Engineer: A tryptophan on one of the target's helices stands out at this site, with a phenylalanine close by. The target is a DUF1033 domain-containing protein from Planococcaceae, and the binder is a 94-residue minibinder.

Target: MYEVIYMKADYEPWWMFEDWEEMIRSRQSFHTIEEARSYLEQMLGDFRNQYEHEEMRKNCFYAFWTKTETVYCDGCDDDQQIYHGVILMKDGKPHRIFEQ

Starting binder: MTLREAVRELKEAVADPGAFAGKGGSIEDAFAELYSAANRVLKKMRDKEVSKRLFRRMDAVRARLAEDPDNEEALDEAFRVGIELRDEALKELQ

In silico complex, binder last:
């Protein structure tokens, strides 16, 4: 089972810190990699139109952000960058977009 | 989770920096584990001036590793922060 995960957090998605699942905004499941890729490509296209910056890691993690979209971090008494993260998953694990 | 339980996990995370190298783990994997253990302690500490200062140092390491995932010096700093956090949090358990 393949999934495309959207998360919103004050850190990049590739860290998968312990609380990362709490940051998930949406999750869409697919039976085939082709369906997951199609959905992922549409989401990436939409985000590229919406955010100023993009970074990809390991061919399965995407981070999008606009410099002025921040959140106040009470624990550090400073603003933190908000990241819109997209993750491709297979059977609960990060999955590279060009693998079966 | 209690502060005592969070500190126990942090103690384990900082006890053997070389364990990740022996398991074939990456700098990123080591940092993610340490960051998670540290953050659980930071959230539970009563001394917010200390927790804010140590969190800022740890977040600075995250930023350095985001720029350079092979930065061994950044990971070393994360371990120093984790050790200081452990010691400060132990004071609250007395």
């Amino acid at each position: 089972m393949y999934e495309v995960i959207y998360m919103k957090a004050d850190y990049e998605p590739w860290w998968m810190f312990e609380d990362w699942e709490e940051m998930i905004r949406s999750r869409q499941s697919f039976h085939t990699i082709e369906e997951a890729r199609s959905y992922l490509e549409q989401m990436l296209g939409d985000f590229r139109n919406q955010y100023e910056h993009e970074e990809m890691r390991k061919n399965c993690f995407y981070a999008f952000w606009t410099k002025t979209e921040t959140v106040y971090c009470d624990g550090c008494d400073d603003d933190q960058q908000i990241y819109h993260g997209v993750i491709l998953m297979k059977d609960g694990k990060p999955h590279r977009i060009f693998e079966q | 989770m209690t502060l005592r339980e969070a500190v126990r996990e942090l103690k384990e995370a900082v006890a053997d920096p070389g364990a990740f190298a022996g398991k074939g783990g990456s700098i990123e994997d080591a940092f993610a584990e340490l960051y998670s253990a540290a953050n659980r302690v930071l959230k539970k500490m009563r001394d917010k001036e200390v927790s804010k200062r140590l969190f800022r140092r740890m977040d600075a390491v995250r930023a350095r590793l985001a720029e350079d995932p092979d930065n061994e010096e950044a990971l070393d700093e994360a371990f120093r922060v984790g050790i200081e956090l452990r010691d400060e949090a132990l004071k609250e358990l007395q």

How do they meet?

Analyst: Binder helices 3 and 4 gather around the target's Trp15 and Phe17, and helix 4 also runs along the target loop bearing Cys76. Every structure and outcome here is computed by a prediction model, with nothing measured in an assay.

Engineer: With the start as the running best, what does Arg40 to Glu do on binder helix 3?

Analyst: Predicted affinity falls. Arg40 lies against the target's Glu18 and forms a salt bridge with it. The variant cannot be placed reliably, but putting one acid opposite another plausibly turns attraction into repulsion.

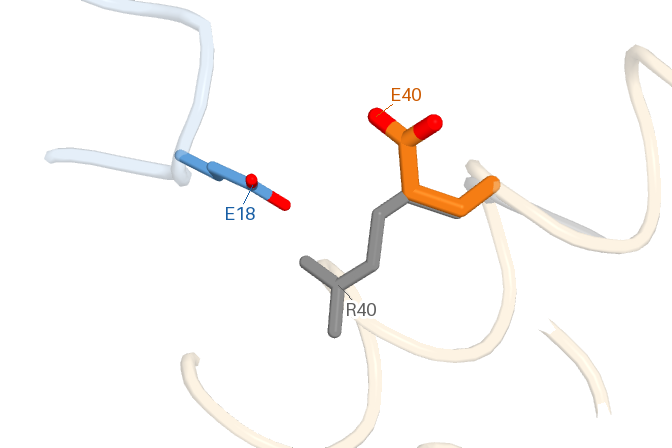
Arg40 to Glu overlaid on the earlier pose, with the old side chain gray, the new one orange and target Glu18 blue. In every panel, a dashed line is a polar contact in that particular model; some don't hold up in repeat predictions, and the text doesn't count them.

Engineer: What about Ser36 to Phe together with Leu65 to Phe?

Analyst: The pair comes out behind in the prediction. Ser36, on helix 3, hydrogen-bonds to the backbone of target Glu18, while Leu65, on helix 4, rests on target Trp15. Either new ring might crowd the interface, but the pose is uncertain and neither can be singled out.

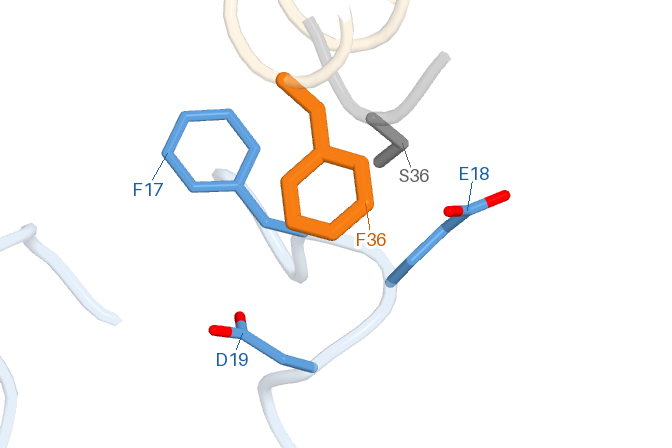
Ser36 to Phe, with target Phe17, Glu18 and Asp19.

Engineer: And Glu28 to Arg, on helix 3?

Analyst: That is predicted to impair binding. Glu28 touches the target's Trp15 and forms salt bridges with its Arg57 and Lys58. No dependable pose emerges with arginine, which those two positive residues probably repel.

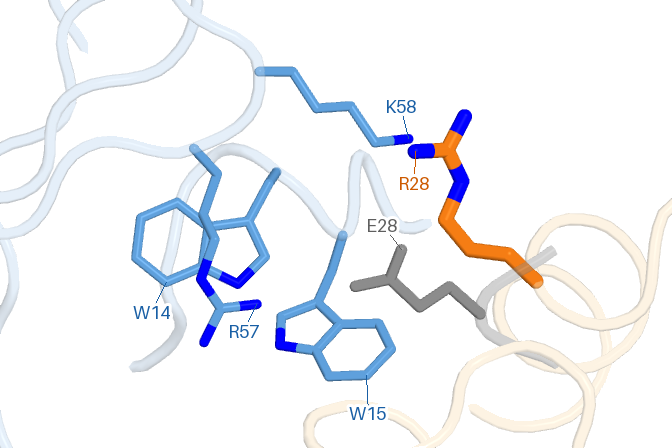
Glu28 to Arg, with target Trp14, Trp15, Arg57 and Lys58.

Engineer: How does Asp59 to Leu fare on helix 4?

Analyst: Predicted affinity rises sharply, and this becomes the running best. Asp59 hydrogen-bonds to target Gln80, whereas leucine packs against target Cys76, suggesting that this spot suits a nonpolar side chain. Nearby, binder Arg62 gives up its salt bridge to the target's Glu12 and gains contacts with Asp10 and Tyr11 in the same loop.

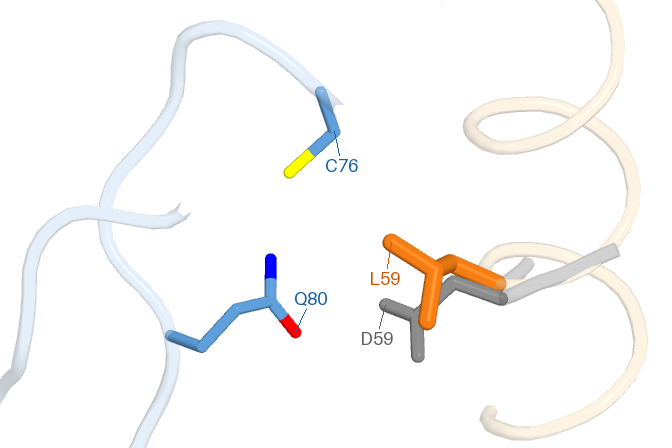
Asp59 to Leu, with target Cys76 and Gln80.

Engineer: With Leu59 carried forward, what does Tyr35 to Phe do on helix 3?

Analyst: It comes out behind in the prediction. Both rings sit against target Phe17. Only the hydroxyl is removed, and the contacts do not explain why that matters.

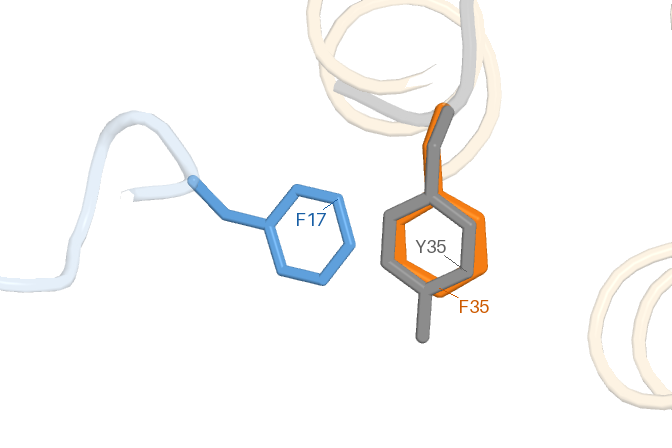
Tyr35 to Phe, with target Phe17.

Engineer: What happens with Arg62 to Phe, on helix 4?

Analyst: Predicted affinity falls steeply. Arg62 hydrogen-bonds to the backbone of the target's Asp10 and nestles among its Tyr11, Trp15 and Phe17. Phenylalanine has neither the hydrogen-bond donors nor the positive charge that aromatic faces attract, which may be why the variant finds no clear pose.

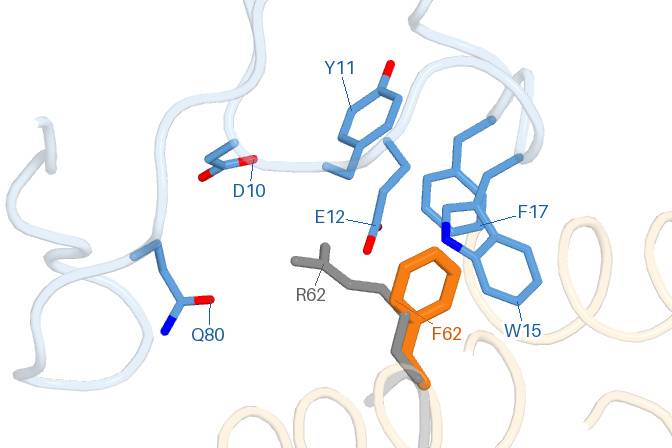
Arg62 to Phe overlaid on the earlier pose, with target residues including Asp10, Tyr11, Trp15 and Phe17.

Engineer: And Arg62 to Val?

Analyst: This also lands far behind in the prediction. Its placement is unresolved, but valine is probably too short to reach the three target rings, and its side chain cannot hydrogen-bond. Together, the two steps suggest that nonpolar packing alone cannot replace this arginine.

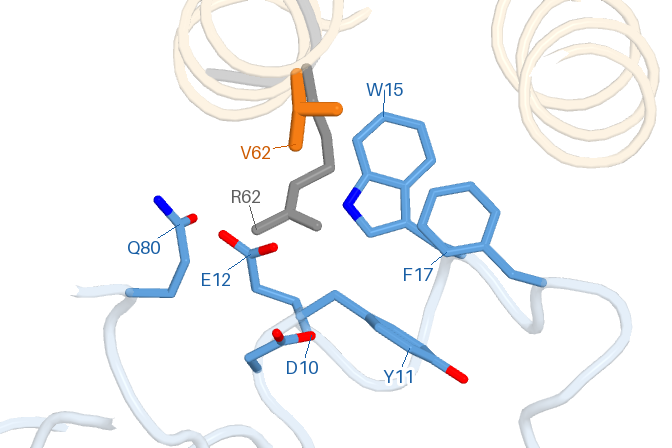
Arg62 to Val overlaid on the earlier pose, with target residues including Asp10, Tyr11, Trp15 and Phe17.

Engineer: What does Leu65 to Glu do?

Analyst: It is predicted to impair binding severely. Leucine gives target Trp15 a nonpolar surface to lean on. The model cannot settle on a pose with glutamate, likely because burying a carboxylate against that ring is costly.

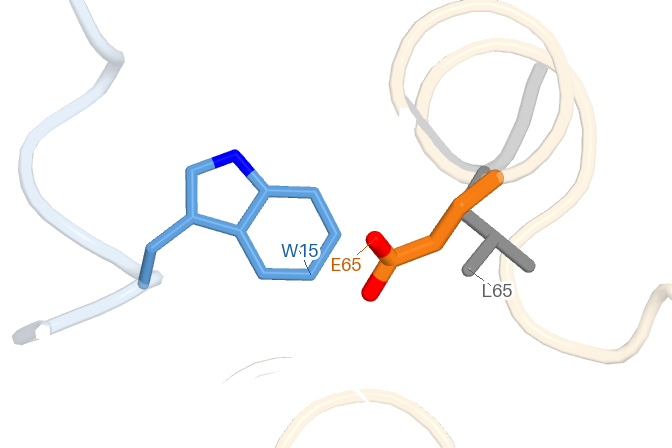
Leu65 to Glu overlaid on the earlier pose, with target Trp15.

Engineer: How about Tyr35 to Ile with Lys52 to Glu?

Analyst: Predicted affinity falls a long way. In the running best, Tyr35 meets target Phe17, while Lys52, on helix 4, lies against target Gly75 and Asp77 and forms a salt bridge with the latter. Losing the ring or reversing the charge could each hurt, and there is no trustworthy pose to examine.

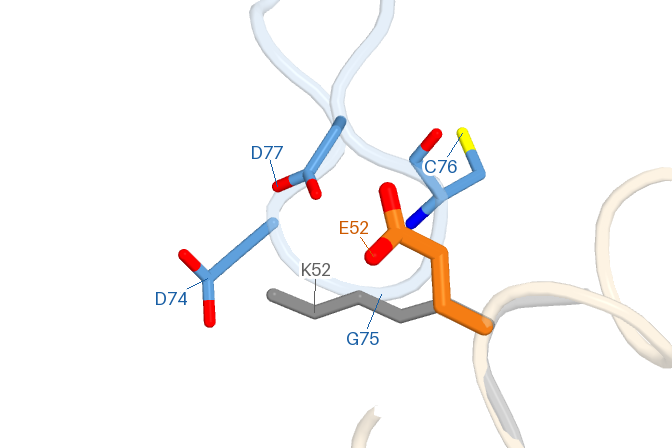
Lys52 to Glu overlaid on the earlier pose, with target Asp74, Gly75, Cys76 and Asp77.

Engineer: And Lys52 to Leu on its own?

Analyst: It comes out far behind in the prediction. Leucine touches target Cys76 but gives up the Gly75 contact and the salt bridge to Asp77. The positive charge appears to be worth more here than the new nonpolar contact.

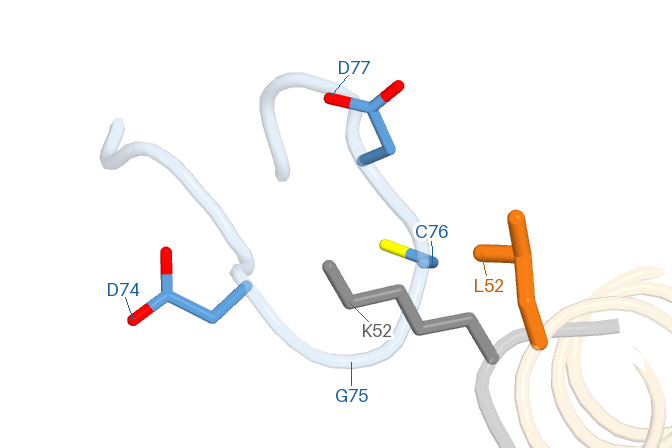
Lys52 to Leu, with target Asp74, Gly75, Cys76 and Asp77.

Engineer: What follows from Phe55 to Ala plus Pro69 to Ala?

Analyst: Together they are predicted to impair binding. Phe55, on helix 4, covers target Cys73, Gly75 and Cys76, whereas alanine only grazes the last two. Pro69, in a binder loop, brushes target Arg57, and its replacement makes no lasting contact. Binder Lys52 and Leu59 pick up target Cys76 and Gln80, respectively. The missing ring seems the likelier cause, though this step does not isolate it.

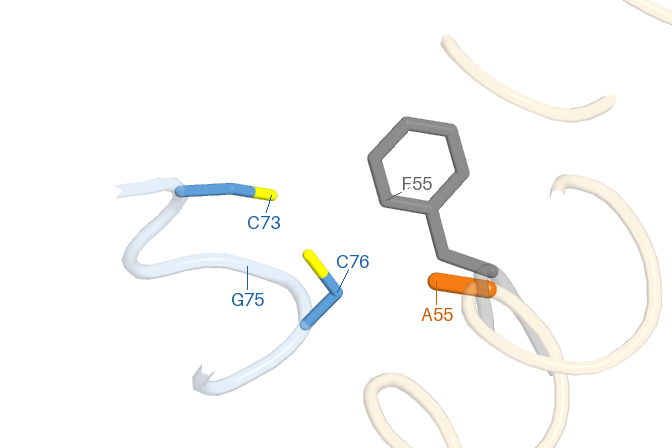
Phe55 to Ala, with target Cys73, Gly75 and Cys76.

Engineer: What about Tyr35 to Phe combined with Lys52 to Trp?

Analyst: Predicted affinity falls sharply, and the binder's position becomes uncertain. Phe35 alone carries a smaller penalty, so tryptophan probably adds to it, perhaps by removing the salt bridge to target Asp77.

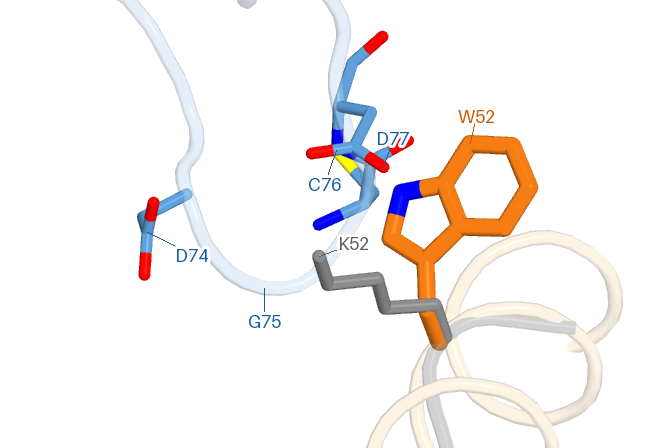
Lys52 to Trp overlaid on the earlier pose, with target Asp74, Gly75, Cys76 and Asp77.

Engineer: How does Ser36 to His fare?

Analyst: It is predicted to impair binding greatly. Histidine still touches and hydrogen-bonds to target Glu18, but serine's bond to the backbone is gone, and binder Arg40 stops packing against that glutamate. The ring may disturb the fit around it.

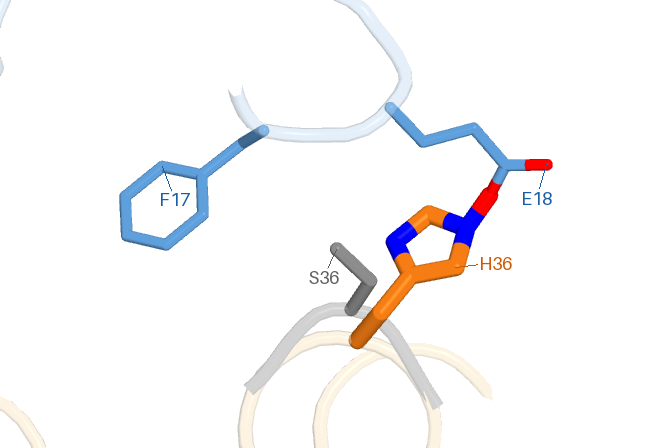
Ser36 to His, with target Phe17 and Glu18.

Engineer: And Ala21 to Glu with Pro69 to Ile?

Analyst: Predicted affinity holds about level, so neither substitution is kept. Position 21, on binder helix 2, has no consistent target contact either way. Ile69 trades proline's light touch on target Arg57 for packing on Trp15, while binder Glu28 loses its salt bridge to Arg57. The gain and loss may cancel.

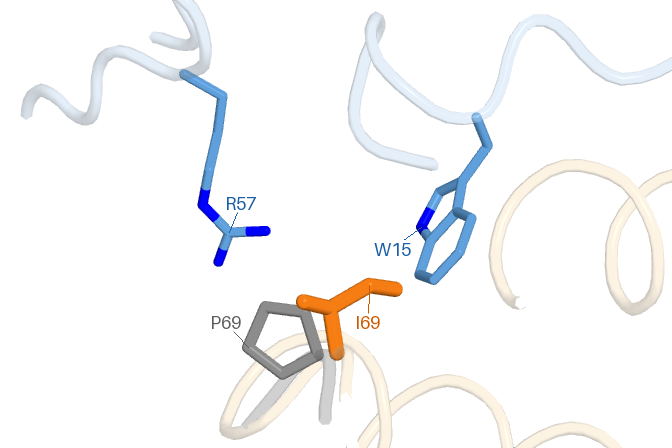
Pro69 to Ile, with target Trp15 and Arg57.

Engineer: What does Ser51 to Ala do on helix 4?

Analyst: The prediction is essentially unchanged, and the running best stays. Neither side chain engages the target steadily, which probably explains it.

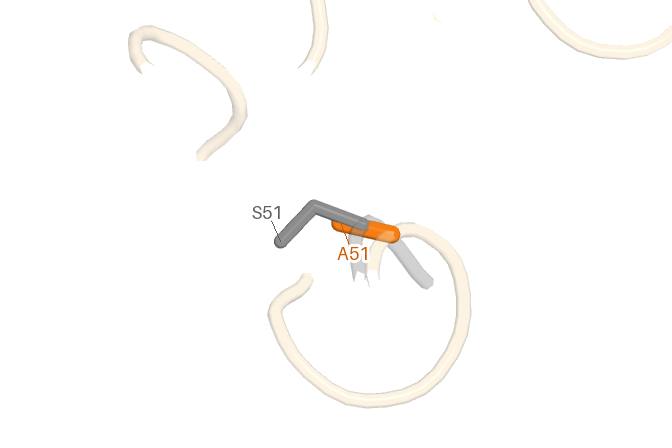
Ser51 to Ala, with no target residue close enough to draw.

Engineer: What about Ala38 to Val with Ala66 to Asn?

Analyst: The pair is predicted to improve binding, and both enter the running best. Ala66, on helix 4, offers only a backbone hydrogen bond to target Arg57. Asparagine keeps that, hydrogen-bonds to target Glu12 and Trp14, and leans on Trp15. Binder Arg62 also regains its salt bridge to Glu12. Position 38, on helix 3, makes no stable target contact before or after, so Asn66 is the likelier contributor, though an indirect effect of valine remains possible.

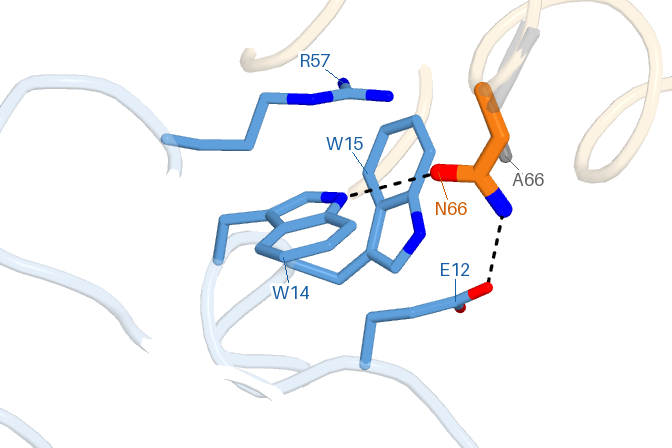
Ala66 to Asn, with target Glu12, Trp14, Trp15 and Arg57.

Engineer: From there, what does Asn66 to Trp do?

Analyst: Predicted affinity falls. Tryptophan retains the backbone bond and spreads over the target's Glu12, Trp14, Glu55, Trp65 and Tyr83, but loses asparagine's side-chain hydrogen bonds and its Trp15 contact. Those specific interactions seem to count for more than broad coverage.

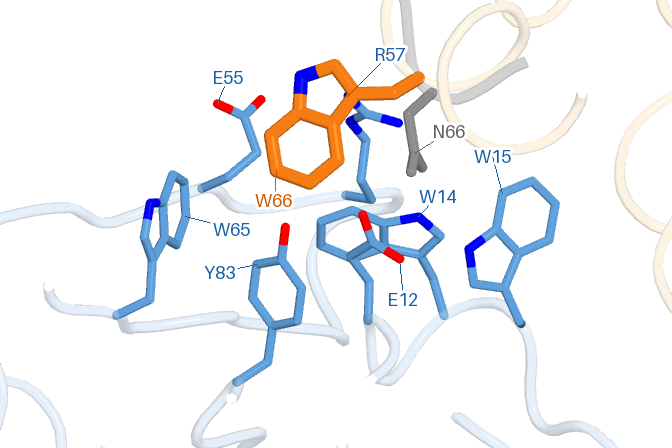
Asn66 to Trp, with target Glu12, Trp14, Trp15, Glu55, Arg57, Trp65 and Tyr83.

Engineer: And Ser36 to Asn?

Analyst: It comes out ahead in the prediction and becomes the running best. Like serine, asparagine touches target Glu18 and hydrogen-bonds to its backbone, the bond that histidine loses. Elsewhere, binder Phe55 slips off target Cys76. These contacts do not explain the gain, though a compact polar side chain seems to suit the position.

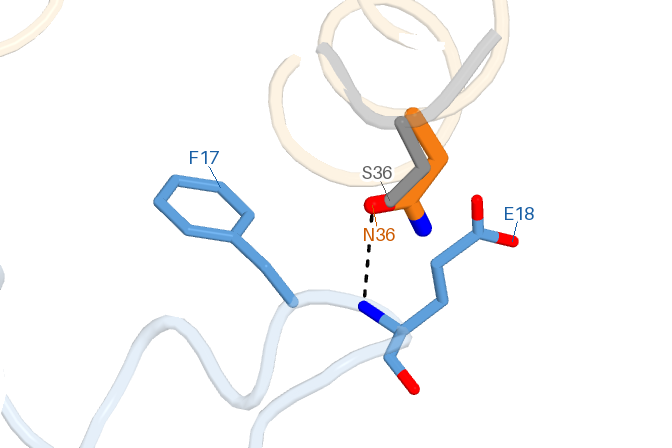
Ser36 to Asn, with target Phe17 and Glu18.

Engineer: Which design leads overall?

Analyst: The one carrying Ser36 to Asn, Ala38 to Val, Asp59 to Leu and Ala66 to Asn. Its interface is modelled with confidence, and its predicted affinity is far above that of the start.

Final binder: MTLREAVRELKEAVADPGAFAGKGGSIEDAFAELYNAVNRVLKKMRDKEVSKRLFRRMLAVRARLNEDPDNEEALDEAFRVGIELRDEALKELQ

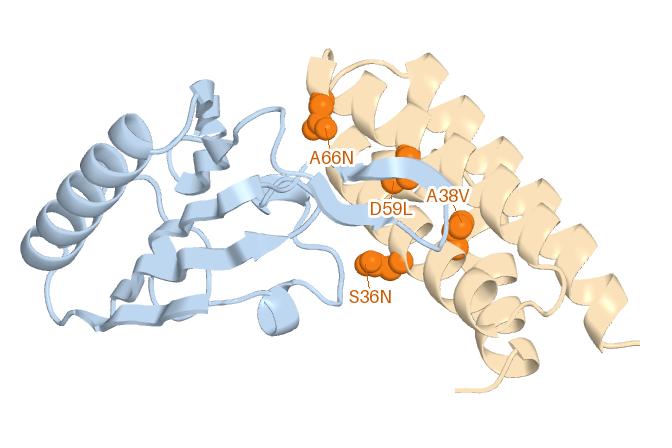
The whole final complex, with the target pale blue, the binder pale orange and the side chains that differ from the start as orange spheres.

Engineer: So what does this target want from a binder?

Analyst: The predictions favor nonpolar cover for target Trp15 and Phe17, supplied by binder Phe31, Ala32, Tyr35 and Leu65, although the first two are never varied. Binder Arg62 joins that cover while bonding to the target's Asp10 backbone and Glu12. Along the target's Cys73 to Cys76 stretch, they favor leucine at binder position 59 and probably a ring at 55.

Around that core, they favor complementary charges: binder Glu28 opposite target Arg57 and Lys58, binder Arg40 opposite Glu18, and binder Lys52 opposite Asp77. Binder positions 36 and 66 do best with a compact hydrogen-bonding side chain, asparagine in both cases. The predictions argue against reversing those charges, replacing Lys52 or Arg62 with nonpolar residues, putting an acid at 65, removing Tyr35's hydroxyl, or placing bulky rings at 36 or 66.